User: The target is a methyl-accepting transducer domain-containing protein from Clostridium: MHYIYIRILKIKFKSGGYIMEFNNEQISEMDDMSSFISTFEELVKHIKFIEEISGDINDVASKTNLLALNASIEAARAGEAGRGFSVVAEEVKKLSVSTKELVLSMNDAVKKIYSLTEEANDKIDKFKAKK

The starting antibody Fv, numbered sequentially along each chain, is: VH: QVQLTESGPGLVAPSQSLSITCTVSGFSLTRYLVHWVRQPPGKGLEWLVVILLFGISDYNSALKSRLSISKDNSKSQVFLKMNSLQTDDTAMYYCARFPYENYWGQGTTLTVSS VL: DIELTQSPATLSVTPGDSVSLSCRASQSAGPYIHWYQQKSHESPRLLIKYVSTRDSGIPSRFSGSGSGTDFTLSINSVETEDFGMYFCQQRQFGIATFGGGTKLEIK

This is the structural model for those sequences.
């Protein structure tokens, strides 16, 4: 009777509040999982922010490339006096192209992180379904 | 030269769905994000949604249940859908690429009316 | 979502006046505040990005400042072409939010 009454009381308490009665270990595990989910969601926000920054870096690189093109034009107009500027302008153009390629590499890493976050989300959903 | 151009139905009946397309040129959708923003007549700007580089999307939380976004990188097109239209969805709809350099389409007007 | 509150809603001035437009965020917005101008029947135009950096071609009479939750767009000596709507925007973590706008109109 004592064990059955305790079980009924736990069920009744849960039914009355839509809250399952949990022992201290279960409450600790729920807090840990909630903290993990919150930290994970924060991580995903920062990953999405990296994608925003990648566009900005591409814009800066494109503007740098345009500046290098303009410098090459002015160097050509200066003839022999502009030959040193022409070399510098070409190097700046190469750096802008390399910057865009580095952004592509960063985006590839972001894509892999999204694949991992999708896998982690599936595991979280399965955990929530188990209770 | 960077351009964004919206195209849509203009007039739609209540409870129907909106489908509008943003066609971009001068940049690749594999390198830049595209946003949708609307503006009701005489009112402010309301951000709707962004599509990220790999097709993940973030939505205005108040509209999330009615919005969907997709893109075709090879066609340079971004597609916005909105379900269960109401008269207060009447607005100018813009697609945009936000800073560091900022570009907006000219917008397409949607009128939701019987 | 972060909320942006712009004040005043309307600001009536004479050309030549200097004005400040306020944008207040519901939580710390970091450096991710941008300012737009919109004239009648036009798309918005970026003025200031990242709190204080003028976009290309924006006159020096426009300046931005602020930090945390409080941000300001200043227009030194308003010109007749400056009348219109002004919006602040916060964009961080994939989400963008616009303020309600301030209408700058001739007195």

Expert: Every structure and binding outcome here is predicted rather than measured.

User: With H: and L: marking the antibody chains and target residues unprefixed, what does H:I56E/H:D58S/H:Y100W/H:E101D do? H:I56 touches Y114, H:D58 pairs with K48, H:Y100 covers D56, D59 and V60, and H:E101 pairs with K63.

Expert: It gives a large predicted gain and becomes the baseline. H:E56 and H:D101 keep those partners, while H:S58 hydrogen-bonds to K48. The broader ring of H:W100 may cover the same helical patch better, though no substitution is isolated.

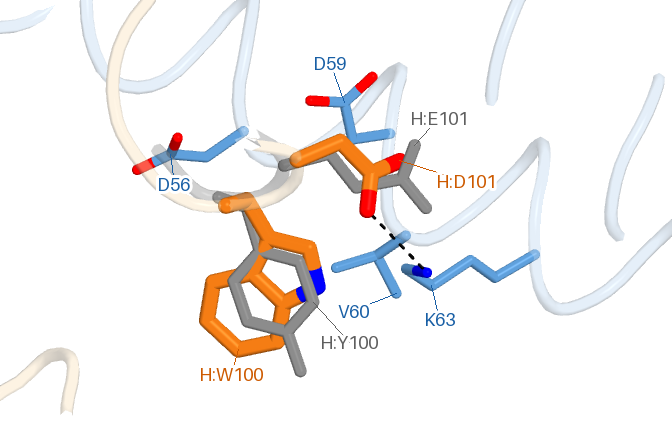
H:Y100W/H:E101D beside D56, D59, V60 and K63, with old side chains gray, new ones orange and target residues blue. The close-ups each come from a single predicted structure, whose polar contacts are dashed; the description keeps to bonds found in a majority of the models.

User: What about H:L52Q/H:W100K/L:F93S? Besides the tryptophan, it replaces a leucine against K48 and E51 and a phenylalanine against K45 and H46.

Expert: It scores far below the baseline, with no reliable pose. Making three hydrophobic side chains polar probably removes too much packing.

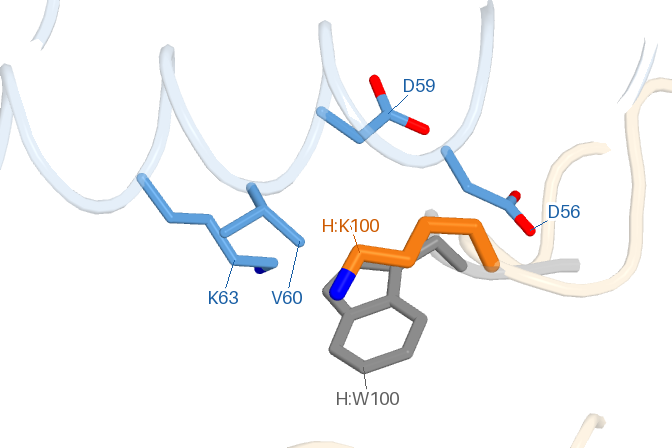
H:W100K overlaid on the baseline pose, near D56, D59, V60 and K63.

User: And H:R31L/H:E56V/H:W100Y? These positions touch L104, Y114 and the V60 patch, respectively.

Expert: The predicted loss is large, and no convincing complex forms. A smaller ring and a lost acid may contribute, although the starting design docks with H:Y100.

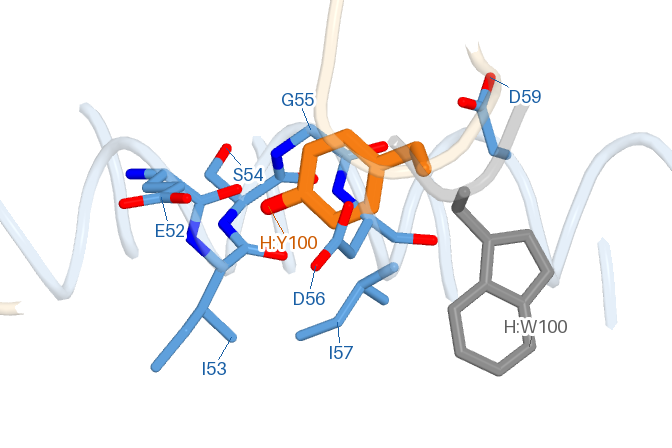
H:W100Y on the baseline pose, along E52 to I57 and D59.

User: How does H:L53M/L:Y50F/L:F93A fare? H:L53 meets E51, L:Y50 hydrogen-bonds to D56, and L:F93 rests on K45 and H46.

Expert: It underperforms heavily in silico. Its placement is uncertain, but losing both a bonding hydroxyl and an aromatic ring plausibly weakens the light chain's hold.

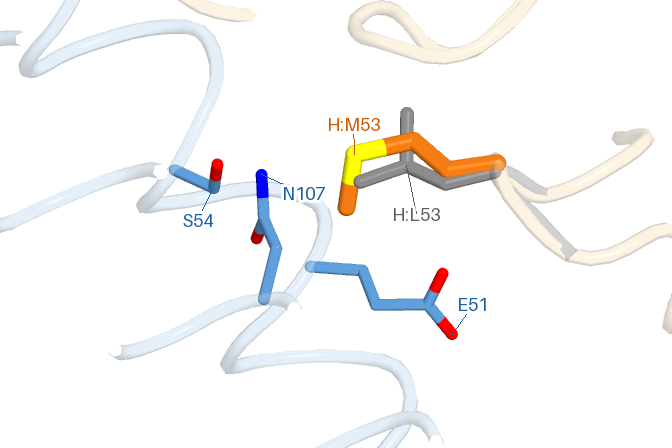
H:L53M on the baseline pose, near E51, S54 and N107.

User: What of H:E56D/H:S57T/H:P99A? H:E56 touches Y114, the H:S57 backbone bonds to K48, and H:P99 grazes D56.

Expert: This is predicted to boost binding greatly and becomes the baseline. The Y114 and K48 contacts persist, H:A99 settles against G55, and hydrogen bonds form from H:Y32 to the D59 backbone and from L:G94 to E52. Replacing rigid proline may let CDR-H3 fit closer, but the substitutions share the credit.

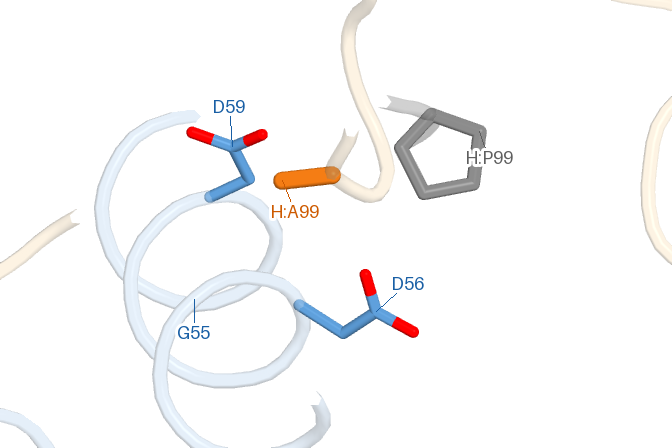
H:P99A beside G55, D56 and D59.

User: Consider H:R31I/H:Y32H/H:D56E/H:R97Y. H:R31 contacts N58 and L104, H:Y32 covers G55, N58 and D59, H:D56 touches Y114, and H:R97 salt-bridges D59.

Expert: It scores about level, so the baseline stays. H:I31 and H:H32 only brush the target, while H:Y97 lies against D59 and hydrogen-bonds to it, perhaps compensating.

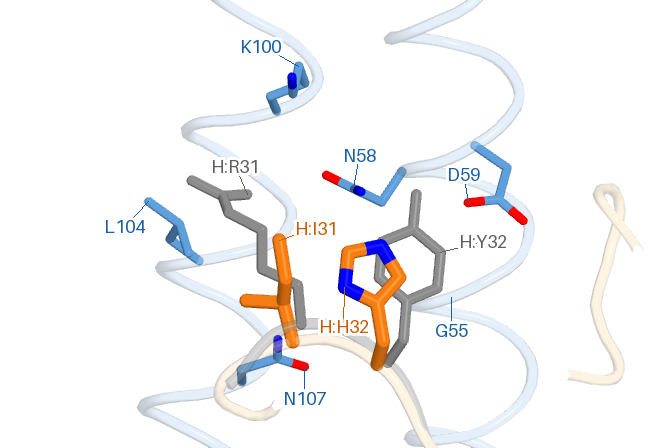
H:R31I/H:Y32H near G55, N58, D59 and L104.

User: What happens with H:R31N/L:Y32E/L:F93K? H:R31 reaches L104, and both light-chain rings touch F49.

Expert: A large predicted loss follows, without a dependable pose. Charged side chains are probably poor partners for the nonpolar F49 ring.

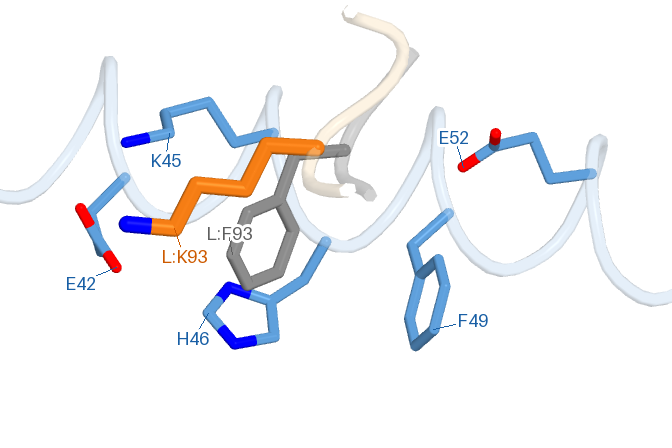
L:F93K on the baseline pose, near K45, H46 and F49.

User: And H:L52M/H:L53I/H:R97S? Both leucines touch E51, H:L53 also reaches N107, and H:R97 pairs with D59.

Expert: This variant scores far below the baseline. The E51 contacts survive and H:D56 gains a salt bridge to K48, but H:I53 loses N107 and H:S97 has no stable partner. Unlike arginine or tyrosine, serine may be too short to reach D59.

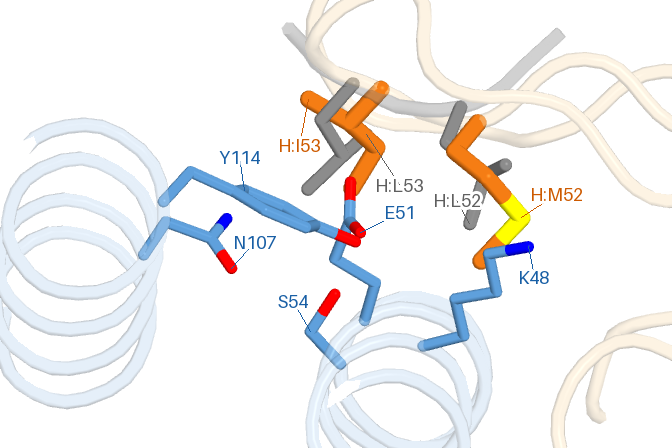
H:L52M/H:L53I near K48, E51 and N107.

User: How about H:A99R/L:Y50R/L:Q92L? The current residues contact G55, D56 and F49, respectively.

Expert: It is predicted to diminish binding sharply, leaving the pose unresolved. Despite the acids nearby, arginine may be too bulky where alanine sits against glycine.

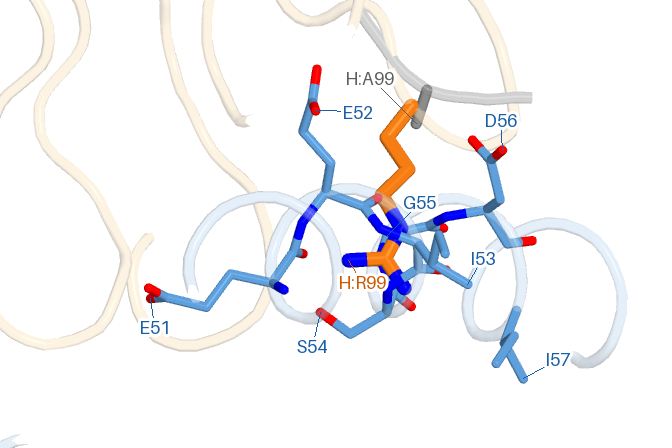
H:A99R on the baseline pose, along E51 to I57.

User: What does H:R31G/H:L33T/L:S56T do? H:R31 contacts N58 and L104, H:L33 touches E51 and E52, and L:S56 skims K63.

Expert: Predicted binding is essentially unchanged, and the baseline stands. H:T33 keeps E52, while H:G31 and L:T56 make only glancing contact. The H:R31 side chain therefore seems dispensable.

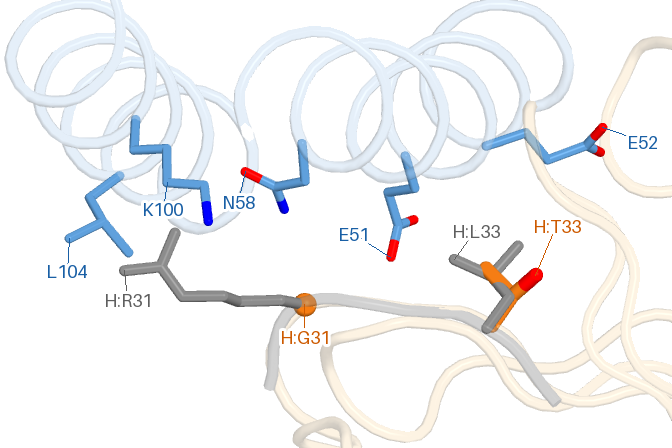
H:R31G/H:L33T near E51, E52, N58 and L104.

User: Take H:L52N/H:D56Y/H:D101E. H:L52 lies against K48 and E51, H:D56 touches Y114, and H:D101 salt-bridges K63.

Expert: It underperforms in silico. H:N52 hydrogen-bonds to E51 and H:Y56 to E118, but the K63 bridge and the bond from H:T57 to K48 disappear, possibly outweighing them. H:E101 makes that bridge in the starting design, so context seems to matter.

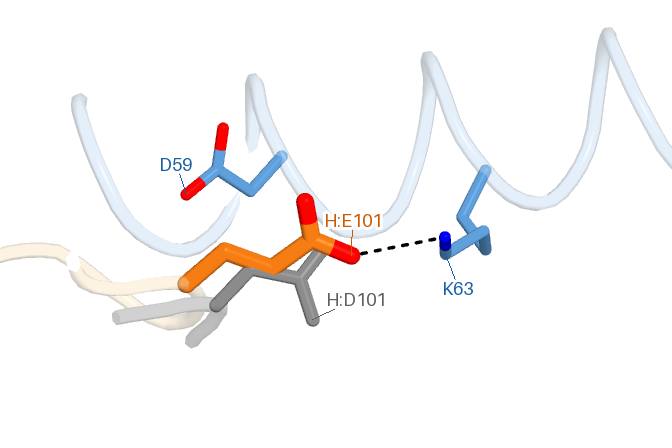
H:D101E beside D59 and K63.

User: And H:D56I/H:T57S/H:W100Y, at the contacts with Y114, K48 and the V60 patch?

Expert: The result is a large predicted loss with no trustworthy pose. All three restore starting residues. As in the earlier H:W100Y variant, position H:56 also turns hydrophobic, so ring size and charge remain inseparable explanations.

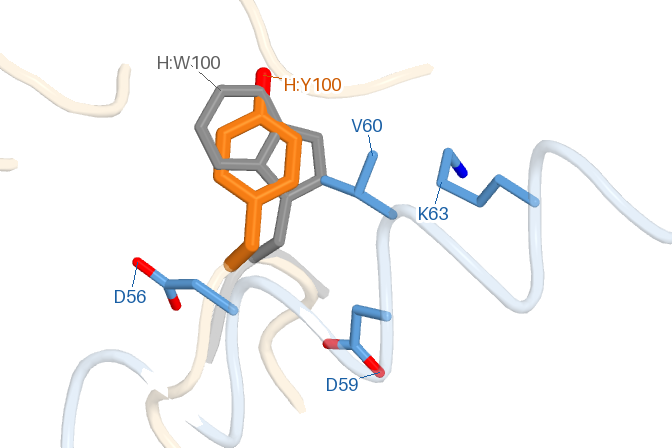
H:W100Y on the baseline pose, near D56, D59, V60 and K63.

User: What about H:F54Q/H:D56V/H:A99H? H:F54 nestles among N107, V110, K111 and Y114, H:D56 touches Y114, and H:A99 meets G55.

Expert: It scores far below the baseline. H:V56 and H:H99 keep their partners, and the histidine adds a bond to the D56 backbone, but H:Q54 loses N107 and V110. Glutamine probably cannot match the ring's hydrophobic coverage.

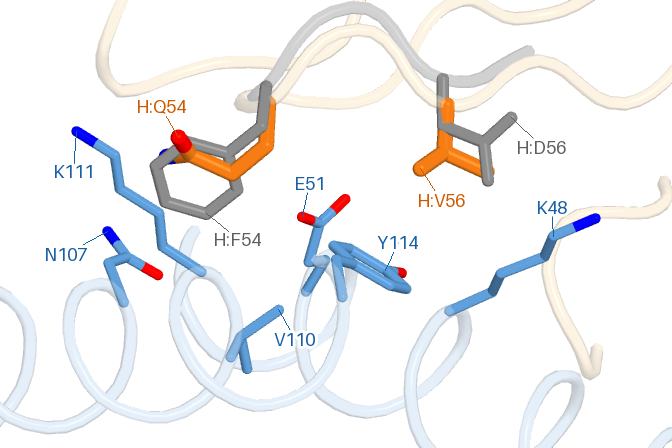
H:F54Q/H:D56V near N107, V110, K111 and Y114.

User: How does H:Y32H/H:L53R/H:F54N/L:Y32F fare? Their present partners include D59, E51, V110 and F49, in that order.

Expert: It underperforms severely in silico and cannot be placed reliably. H:Y32H is tolerated in an earlier variant, so suspicion falls more on losing two neighboring hydrophobic residues in CDR-H2.

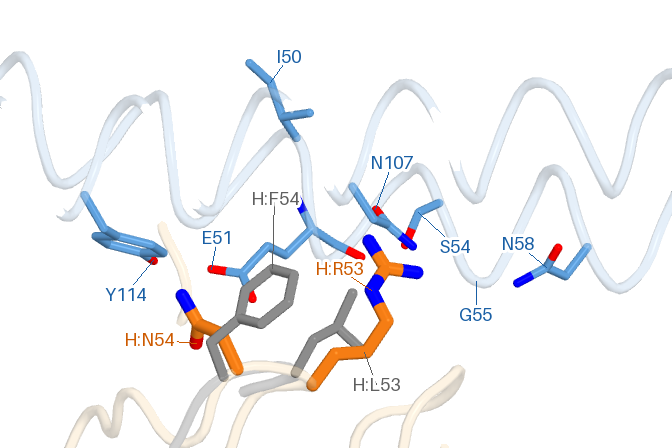
H:L53R/H:F54N on the baseline pose, near E51, N107 and Y114.

User: Consider H:R31D/H:L33D/H:W100F/L:Q92R. H:R31 touches L104, H:L33 meets E51 and E52, H:W100 covers the V60 patch, and L:Q92 touches F49.

Expert: The predicted loss is large, with no settled pose. Aspartate at H:33 would likely repel the two glutamates, and phenylalanine offers less surface than tryptophan.

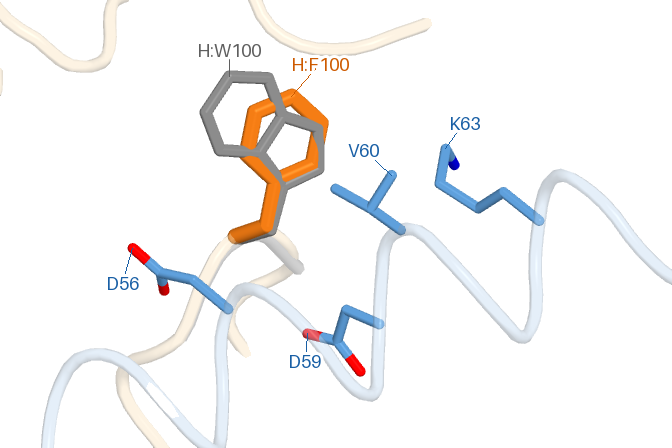
H:W100F on the baseline pose, near D56, D59, V60 and K63.

User: And H:D56E/H:D101G/L:Y32Q/L:Y50F? Their partners include Y114, K63, F49 and D56, respectively.

Expert: This is predicted to diminish binding greatly, and no clear pose emerges. H:E56 occurs in an earlier baseline, so the likelier causes are removing the acid facing K63, the ring on F49 and the hydroxyl bonding to D56.

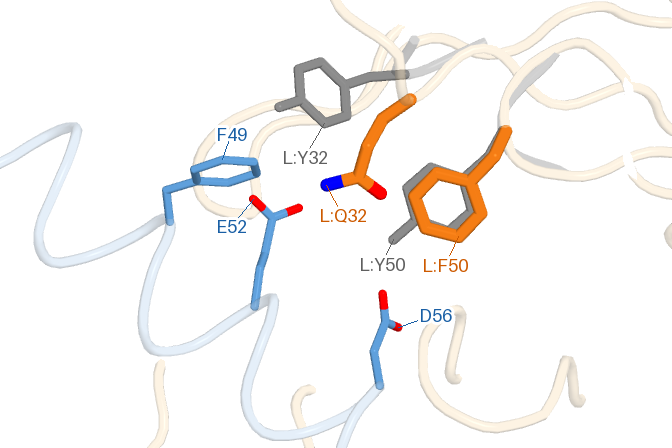
L:Y32Q/L:Y50F on the baseline pose, near F49, E52 and D56.

User: What of H:Y32K/H:F54Y/H:S58Y? H:Y32 bonds to D59, H:F54 sits by V110, and H:S58 bonds to K48.

Expert: It scores far below the baseline. Without a credible pose, contacts cannot explain why, though lost H:Y32 packing or crowding by the new tyrosines is possible.

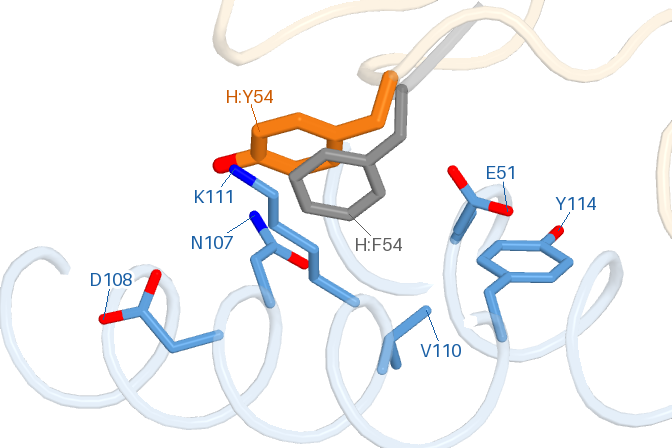
H:F54Y on the baseline pose, near N107, V110, K111 and Y114.

User: Which design is best overall?

Expert: The variant carrying H:I56D/H:S57T/H:D58S/H:P99A/H:Y100W/H:E101D far outperforms the start in silico, with a moderately confident interface: VH: QVQLTESGPGLVAPSQSLSITCTVSGFSLTRYLVHWVRQPPGKGLEWLVVILLFGDTSYNSALKSRLSISKDNSKSQVFLKMNSLQTDDTAMYYCARFAWDNYWGQGTTLTVSS VL: DIELTQSPATLSVTPGDSVSLSCRASQSAGPYIHWYQQKSHESPRLLIKYVSTRDSGIPSRFSGSGSGTDFTLSINSVETEDFGMYFCQQRQFGIATFGGGTKLEIK

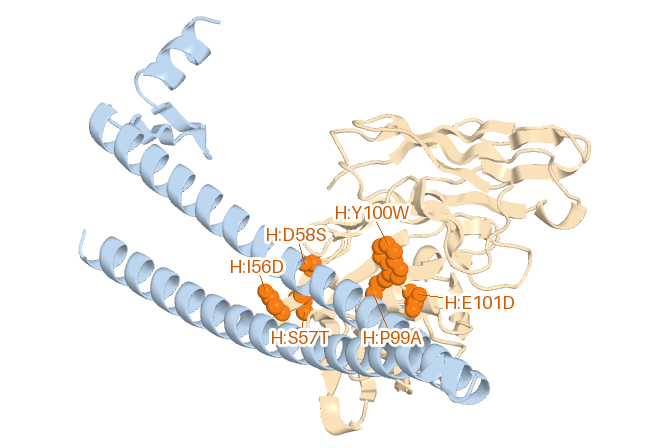
The final complex, with the target pale blue, the binder pale orange and substituted side chains as orange spheres.

User: What does this target want from a binder?

Expert: The predictions favor aromatic rings spread across its helices: H:W100 over D56, D59, V60 and K63, H:F54 against N107, V110, K111 and Y114, and L:Y32 and L:F93 around F49. Between them, they favor leucines at H:52 and H:53, a small H:A99 against G55, an acid at H:56 beside Y114, and small polar residues at H:57 and H:58 near K48. The favored polar links join H:D101 to K63, L:Y50 to D56, and a long side chain at H:97 to D59. H:31 appears more forgiving.

They disfavor trading the main rings for small or charged residues, adding bulk at H:99, and placing an acid against E51 and E52. Because every variant combines substitutions, each single-position preference remains an inference.